Fitting a nanobody to an acidic face of CheD

How do you grip a surface crowded with negative charge? On the probable chemoreceptor glutamine deamidase CheD from Haloferacales, this site mixes glutamates with small nonpolar patches across helix, strand and loop. Covering a carboxylate takes away its water, a cost that hydrogen bonds or opposite charges must repay.

The target sequence: MTRDRQRRSSAQLKQVGIAEYAVVTDETVLSTSGVGSCLGIVLRDSFNDVSGLIHVMLPTAEESRDGNPAKFVDTGLPLLIEEMVEAGASKRRLEGWVVGGSEMLSFSSDGDSIGGRNIAAAKQGFKQYGIDVAGTDVGGSHGRSIRFDPASESVSIQTAADNTTQTI

The starting nanobody: QVQLQESGGGLVQPGGSLRLSCAASGFTFGKGPTYWVRQAPEKGLEWVSTILWMENRSYYKDSVKGRFTVSRDNAKNTLYLQMNSLKPEDAAQYYCARKAVGPNEFAYRGQGTQVTVSS

The predicted pose of the binder on its target:
Amino acid sequence: MTRDRQRRSSAQLKQVGIAEYAVVTDETVLSTSGVGSCLGIVLRDSFNDVSGLIHVMLPTAEESRDGNPAKFVDTGLPLLIEEMVEAGASKRRLEGWVVGGSEMLSFSSDGDSIGGRNIAAAKQGFKQYGIDVAGTDVGGSHGRSIRFDPASESVSIQTAADNTTQTI
Amino acid sequence: QVQLQESGGGLVQPGGSLRLSCAASGFTFGKGPTYWVRQAPEKGLEWVSTILWMENRSYYKDSVKGRFTVSRDNAKNTLYLQMNSLKPEDAAQYYCARKAVGPNEFAYRGQGTQVTVSS
């Protein structure tokens, strides 16, 4: 039996809940579901083989009395980066995917939706921390589930309503 | 192996102060988020604060903002939680913790230190 056969059979899945994150340094698949106006953000350092997924709900910490930094784009992104750096990532090698930010219902006649503001905050955060955009699938009016496979370095997105899958 | 040891708890009157310590072995503080969490007998584990070393930022549960402050002593590889203006609802077993693989899990924490606030 070769080591290649063992490695293929040992792939694992880690589920990430809302306002949570995870970091892996192996081929464990990262997954999150229930992505409506929230965002799933994937960061990857392919050279050092470090991957992270965070599921944020709101664009800025000022919008809630809950101070949990994983809940917000502006605090959750540096939280995920710091955990990835501890795991061996180089900040300057990070690339990322942004998924979500749908507008399931219009809550604001002023044109500022939670989904839209989350997307804008993620774009600003990527610029602020020098993260290369590897892909996006944002907006729309549907829920999403996300899987990131470190082995293929791809994000698979399943739309909840019609069970279709796309890869970015 | 990562180990964390909390100390500095005790009995204090409302409005009083305590300083908790978290000594680390098996790693050096400054490479990843560290948490203060607490558990009261009638409640589950409650997040209190998160310390990020990048950009030197700390985050606090709303009910403790302005009263609790995290600091560190690099020479002793020790974190501190300064707790001022203590209230009865702050009474709990306090832990410093680090996350491990897996959502919502604090895989590395010590035995904790008890804070009791009574008039």

All structures and outcomes here are a model's predictions, plausible but untested by experiment. Residues are numbered sequentially along each chain, without an antibody scheme.

The nanobody's first two binding loops, CDR1 and CDR2, start against the target helix carrying Glu82, Glu83 and Glu86, while CDR3 also reaches target Lys14 and Tyr21. Each variant makes swaps in the template, the best nanobody so far.

1. Lysine 31 goes to aspartate, methionine 54 to isoleucine, glutamate 55 to glycine and proline 103 to threonine. In that order, the originals touch the target at Glu86, a patch around Glu82, Tyr129 and Lys14. Predicted binding is sharply reduced, and no reliable pose emerges. Asp31 may repel target Glu86, though any of the swaps could contribute.

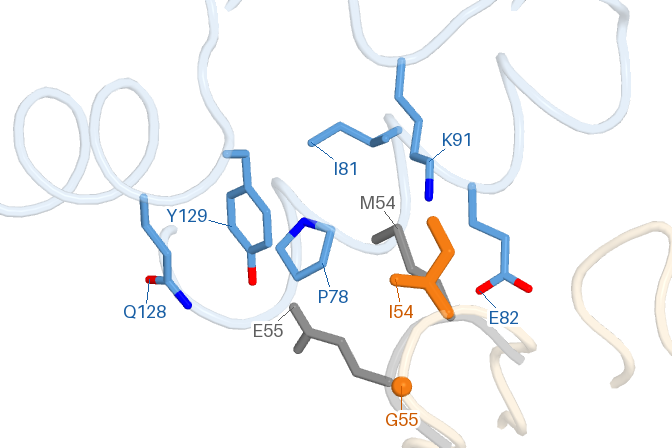
Methionine 54 to isoleucine and glutamate 55 to glycine, with old side chains gray, new ones orange and target residues, including Glu82 and Tyr129, blue. These views use one predicted model apiece and draw its polar contacts as dashes; the text follows the consensus of the predictions, so the two can differ.

2. Lysine 31 to aspartate and proline 103 to threonine return, joined by arginine 57 to serine and glycine 102 to threonine, two positions without steady contacts. This is a much poorer predicted binder. The model cannot place it confidently, and suspicion falls on the repeated swaps.

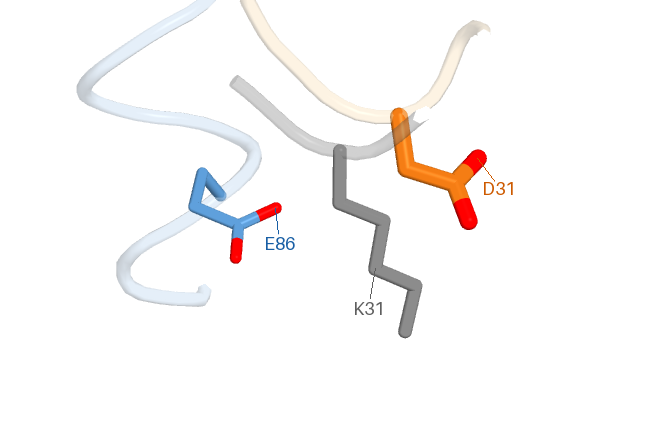
Lysine 31 to aspartate, beside target Glu86.

3. In CDR3, valine 101 goes to alanine and glycine 102 to tyrosine. The valine grazes target Val23, and the glycine has no steady partner. Predicted binding is improved, making this the template. Ala101 rests on target Val23, while Tyr102 lies against target Lys14, Val24 and Thr28 and pairs backbones with Val23. Binder Tyr35 gains a hydrogen bond to target Glu83, though binder Asp62 leaves target Arg65. Together, the swaps probably seat CDR3 better along the strand.

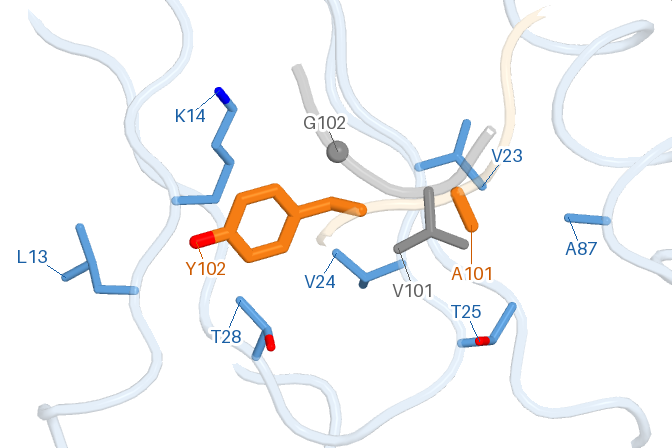
Valine 101 to alanine and glycine 102 to tyrosine, near target Lys14, Val23 and Val24.

4. Lysine 31 goes to serine, tryptophan 53 to alanine, methionine 54 to isoleucine and tyrosine 102 to serine. Lys31 skims the helix, Trp53 and Met54 hold target Glu82, and Tyr102 has the contacts just described. The modelled interaction gets stronger, and all four swaps stay. Ala53 and Ile54 keep backbone hydrogen bonds to target Glu82, suggesting that these matter more than side-chain bulk. Ser102 hydrogen-bonds to target Lys14 and touches Ala22, while binder Ala100 gains a backbone bond to target Tyr21.

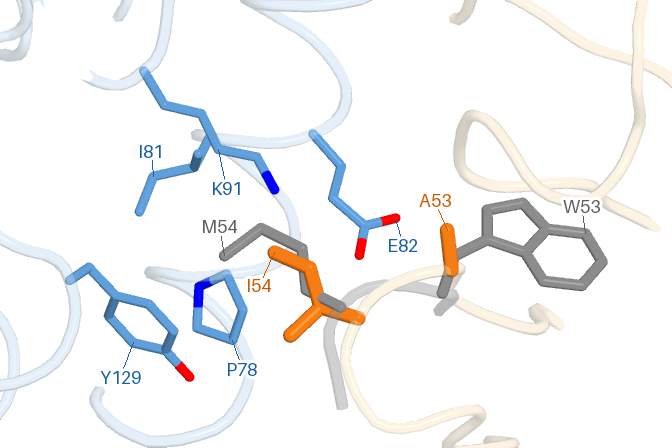
Tryptophan 53 to alanine and methionine 54 to isoleucine, with target Pro78, Ile81 and Glu82.

5. Arginine 57 to serine is paired with proline 103 to threonine. Arg57 has no lasting contact, while Pro103 now sits against target Glu20 and Tyr21. The predicted effect is strongly negative, leaving no dependable pose. Proline's ring restricts the backbone, so losing it may loosen CDR3.

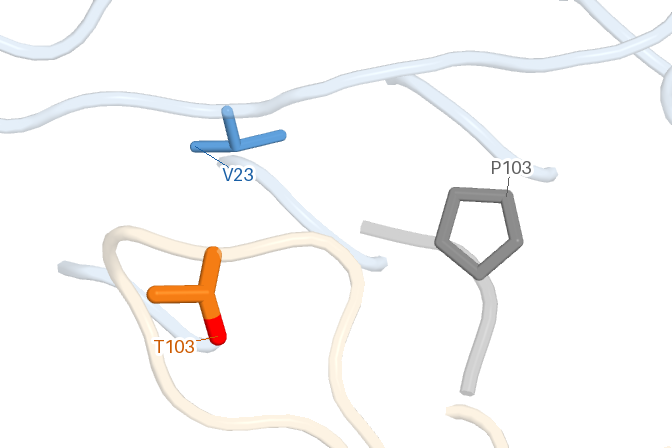
Proline 103 to threonine, with target Val23.

6. Isoleucine 54, on target Glu82, goes to leucine, and glutamate 55, brushing target Gln128 and Tyr129, goes to methionine. The variant is far inferior by the score. Leu54 adds target Val85, and Met55 spreads over target Pro78, Ile81, Glu82 and Tyr129. However, CDR3 loses hydrogen bonds to target Tyr21 and Lys14, so extra packing on the helix may come at the strands' expense.

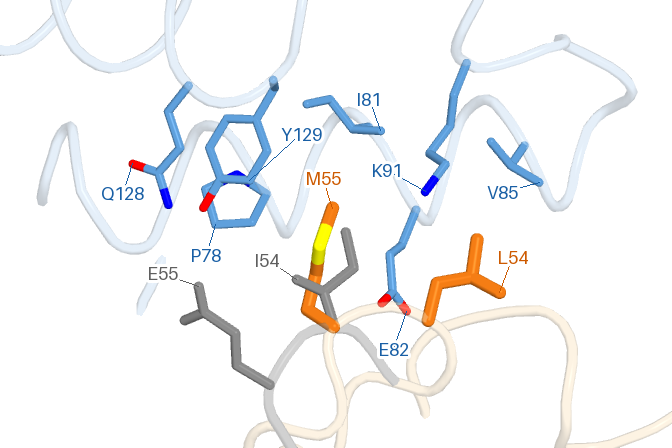
Isoleucine 54 to leucine and glutamate 55 to methionine, near target Glu82, Val85 and Tyr129.

7. Alanine 53 goes to glutamine, tyrosine 59 to phenylalanine, lysine 99 to tyrosine and alanine 100 to glutamine. The alanines make backbone bonds to target Glu82, Tyr21 and Glu83, Tyr59 covers target Pro69 and Thr75, and Lys99 meets target Glu86. The modelled interaction gets much weaker, with no trustworthy placement. Lost positive charge and crowding are both possible causes.

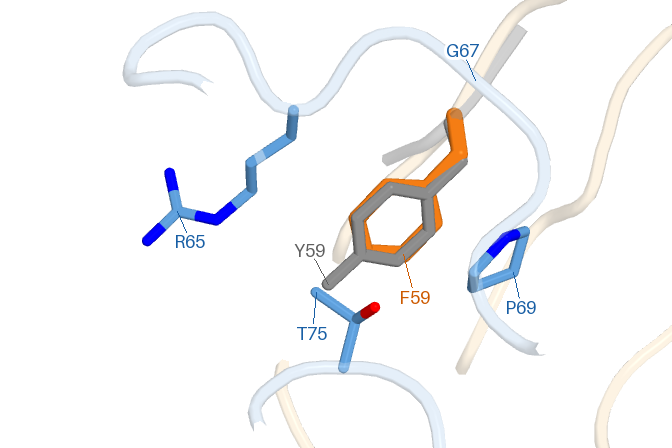
Tyrosine 59 to phenylalanine, near target Pro69 and Thr75.

8. Glycine 30 goes to asparagine and arginine 57 to serine. Neither original touches the target consistently. The result is a better predicted binder and becomes the template. The new residues make no steady contacts either, so contacts do not explain the gain. Since Ser57 is tolerated here, Thr103 looks the likelier problem in variant 5.

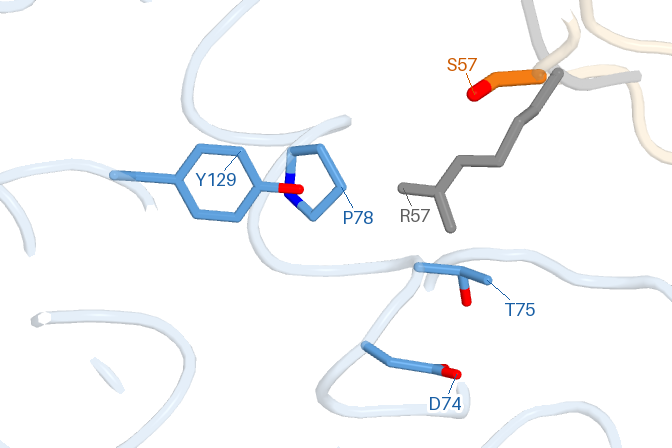
Arginine 57 to serine, with target Asp74, Thr75, Pro78 and Tyr129.

9. Tyrosine 35 goes to lysine and lysine 99 to asparagine. Tyr35 hydrogen-bonds to target Tyr21 and Glu83, and Lys99 leans on target Glu86. Predicted binding is greatly reduced. Lys35 finds no steady partner, and Asn99 only grazes the helix. Even on this acidic surface, a flexible positive side chain seems a poor substitute for a well-placed ring and hydroxyl, though the two swaps cannot be separated.

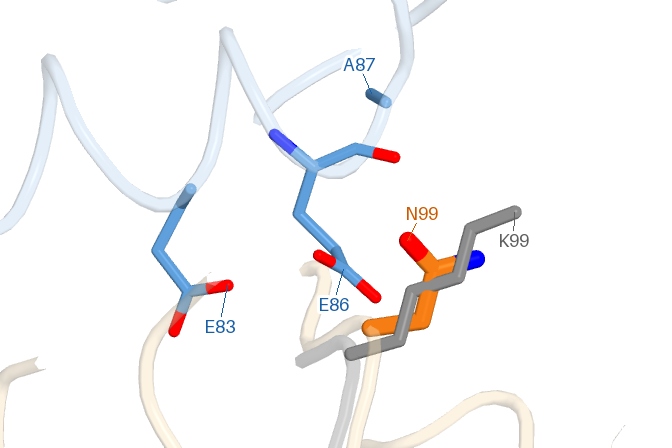
Lysine 99 to asparagine, with target Glu83, Glu86 and Ala87.

10. Glycine 32, lightly touching target Glu82 and Glu86, goes to histidine. Alanine 101, now backbone-paired with target Val23, goes to methionine. By the score this is far inferior, and its pose is uncertain. One or both positions may lack room for a larger side chain.

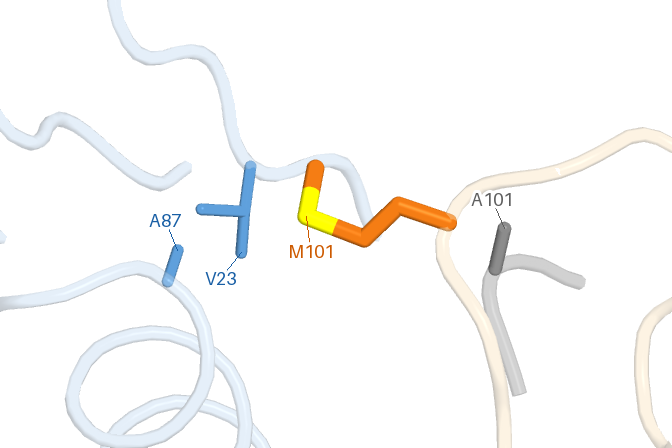
Alanine 101 to methionine, with target Val23 and Ala87.

11. Serine 31 goes to aspartate and alanine 100 to asparagine. Ser31 just reaches target Glu86, and the Ala100 backbone bonds to target Tyr21 and Glu83. The predicted effect is heavily negative, with no convincing pose. Charge repulsion would fit all three Asp31 variants, but Asn100 may also disturb those backbone bonds.

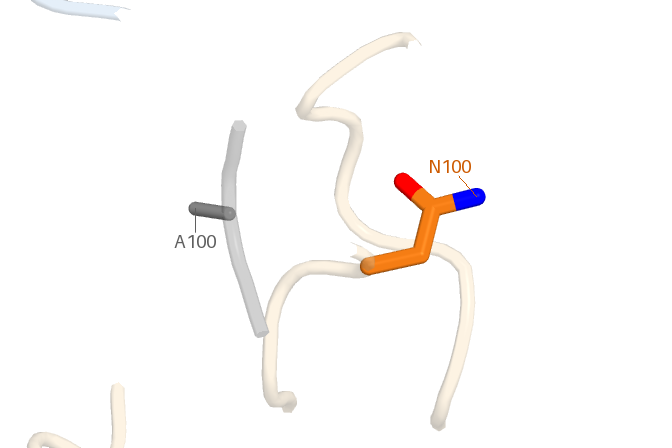
Alanine 100 to asparagine, in close-up.

12. Glycine 32, at the helix's edge, goes to asparagine, and tyrosine 59, over target Pro69 and Thr75, goes to threonine. This makes a far poorer predicted binder that the model cannot position reliably. Threonine may be too short to cover the proline, or CDR1 may need glycine's backbone freedom.

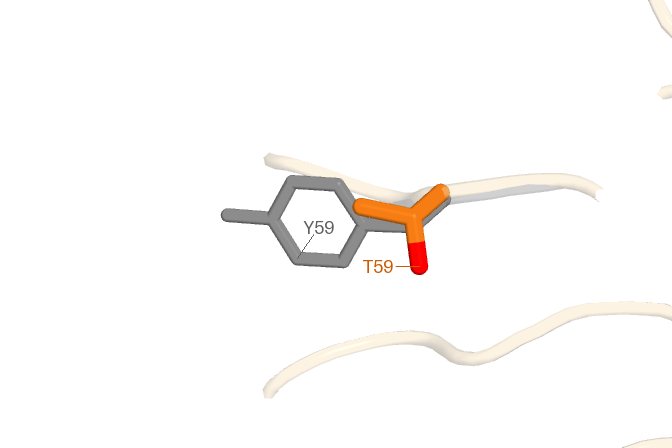
Tyrosine 59 to threonine, in close-up.

13. Alanine 101 returns to valine, and proline 103 goes to threonine. Both originals lie along the target strand, at Val23 and at Glu20 and Tyr21 respectively. The modelled interaction becomes much weaker. The nanobody shifts, with Val101 meeting target Val24 and the Thr103 backbone bonding to target Lys14, while binder Ala100 loses its bond to target Tyr21. CDR3 has probably slipped out of its favored alignment.

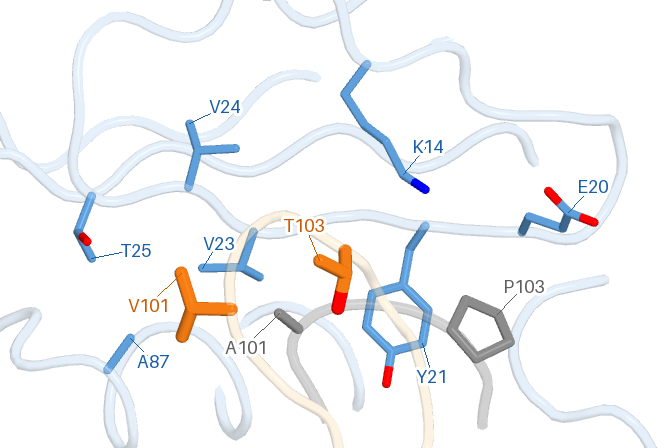
Alanine 101 to valine and proline 103 to threonine, near target Lys14, Tyr21 and Val24.

14. Leucine 52 goes to arginine and isoleucine 54 back to methionine. Leu52 nestles against target Pro78, Leu79 and Glu82, the last shared with Ile54. Predicted binding is severely reduced, and no pose is credible. Earlier templates accommodate Met54, so the likelier cause is a long, charged arginine on a largely nonpolar patch.

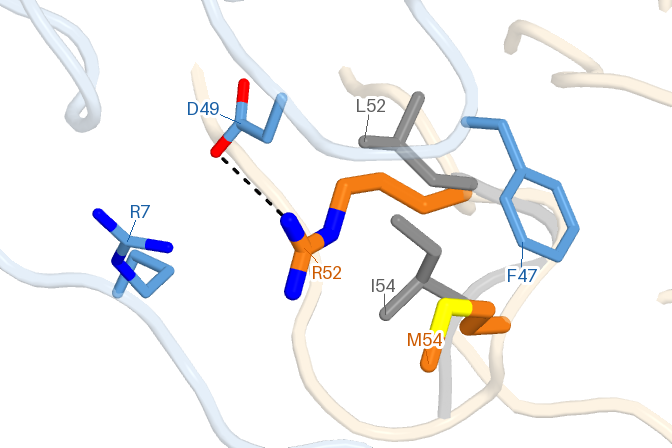
Leucine 52 to arginine and isoleucine 54 to methionine, with the old binder overlaid on the new pose beside target Arg7, Phe47 and Asp49.

15. Phenylalanine 29 goes to leucine, alanine 53 to valine, alanine 100 to aspartate and alanine 107 to proline. Only Ala53 and Ala100 have steady contacts, the former with target Glu82 and the latter with target Tyr21 and Glu83. The predicted effect is large and negative. Val53 keeps its backbone bond, but Asp100 loses its partners, perhaps repelled by target Glu83. Leu29 and Pro107 form no lasting contacts, though they could alter loop shape.

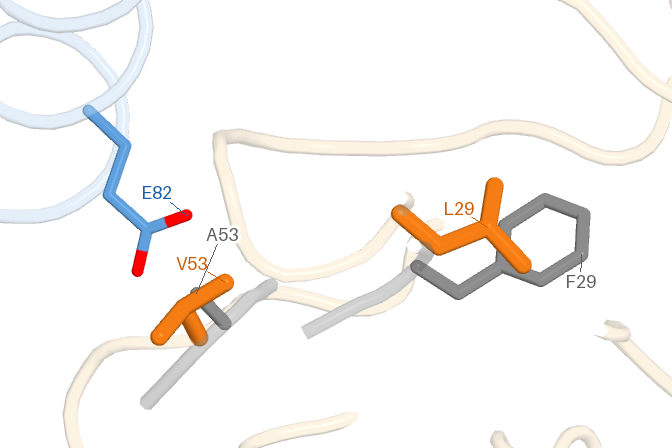
Alanine 53 to valine and phenylalanine 29 to leucine, with target Glu82.

The best design is variant 8, which builds on variants 3 and 4. It is a far better predicted binder than the start, with a confidently modelled interface.

Its sequence: QVQLQESGGGLVQPGGSLRLSCAASGFTFNSGPTYWVRQAPEKGLEWVSTILAIENSSYYKDSVKGRFTVSRDNAKNTLYLQMNSLKPEDAAQYYCARKAASPNEFAYRGQGTQVTVSS

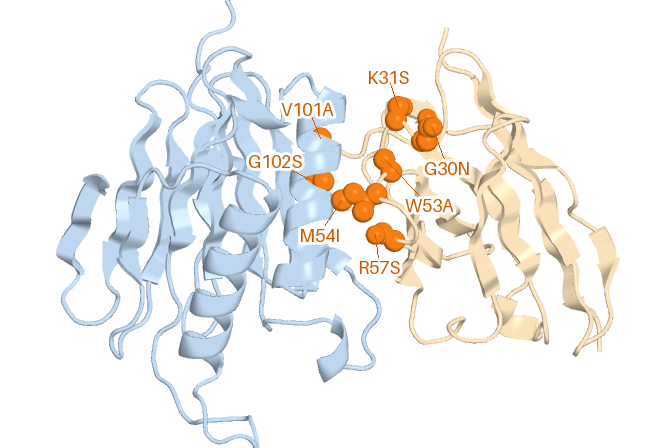
The final complex, with the target pale blue, the binder pale orange and side chains that differ from the start as orange spheres.

What does this target want? The predictions favor backbone hydrogen bonds from compact residues: Ala53 and Ile54 to target Glu82, Ala100 to target Tyr21 and Glu83, and Ala101 to target Val23. Around them, they favor Tyr35 bridging target Tyr21 and Glu83, nonpolar Leu52 on target Pro78 and Leu79, aromatic Trp47 and Tyr59 around target Pro69, and rigid Pro103 by the strand. Salt bridges complete the modelled interface, from binder Arg98 to target Glu86 and from binder Glu105 to target Lys14.

On the binder, the predictions disfavor aspartate at 31 or 100, bulkier residues at 32, 100 or 101, threonine at 103, and positive charges replacing Tyr35 or Leu52. Because every variant combines swaps, these preferences remain inferences. Overall, the model favors a nanobody that holds helix and strand together over one that gains packing on the helix alone.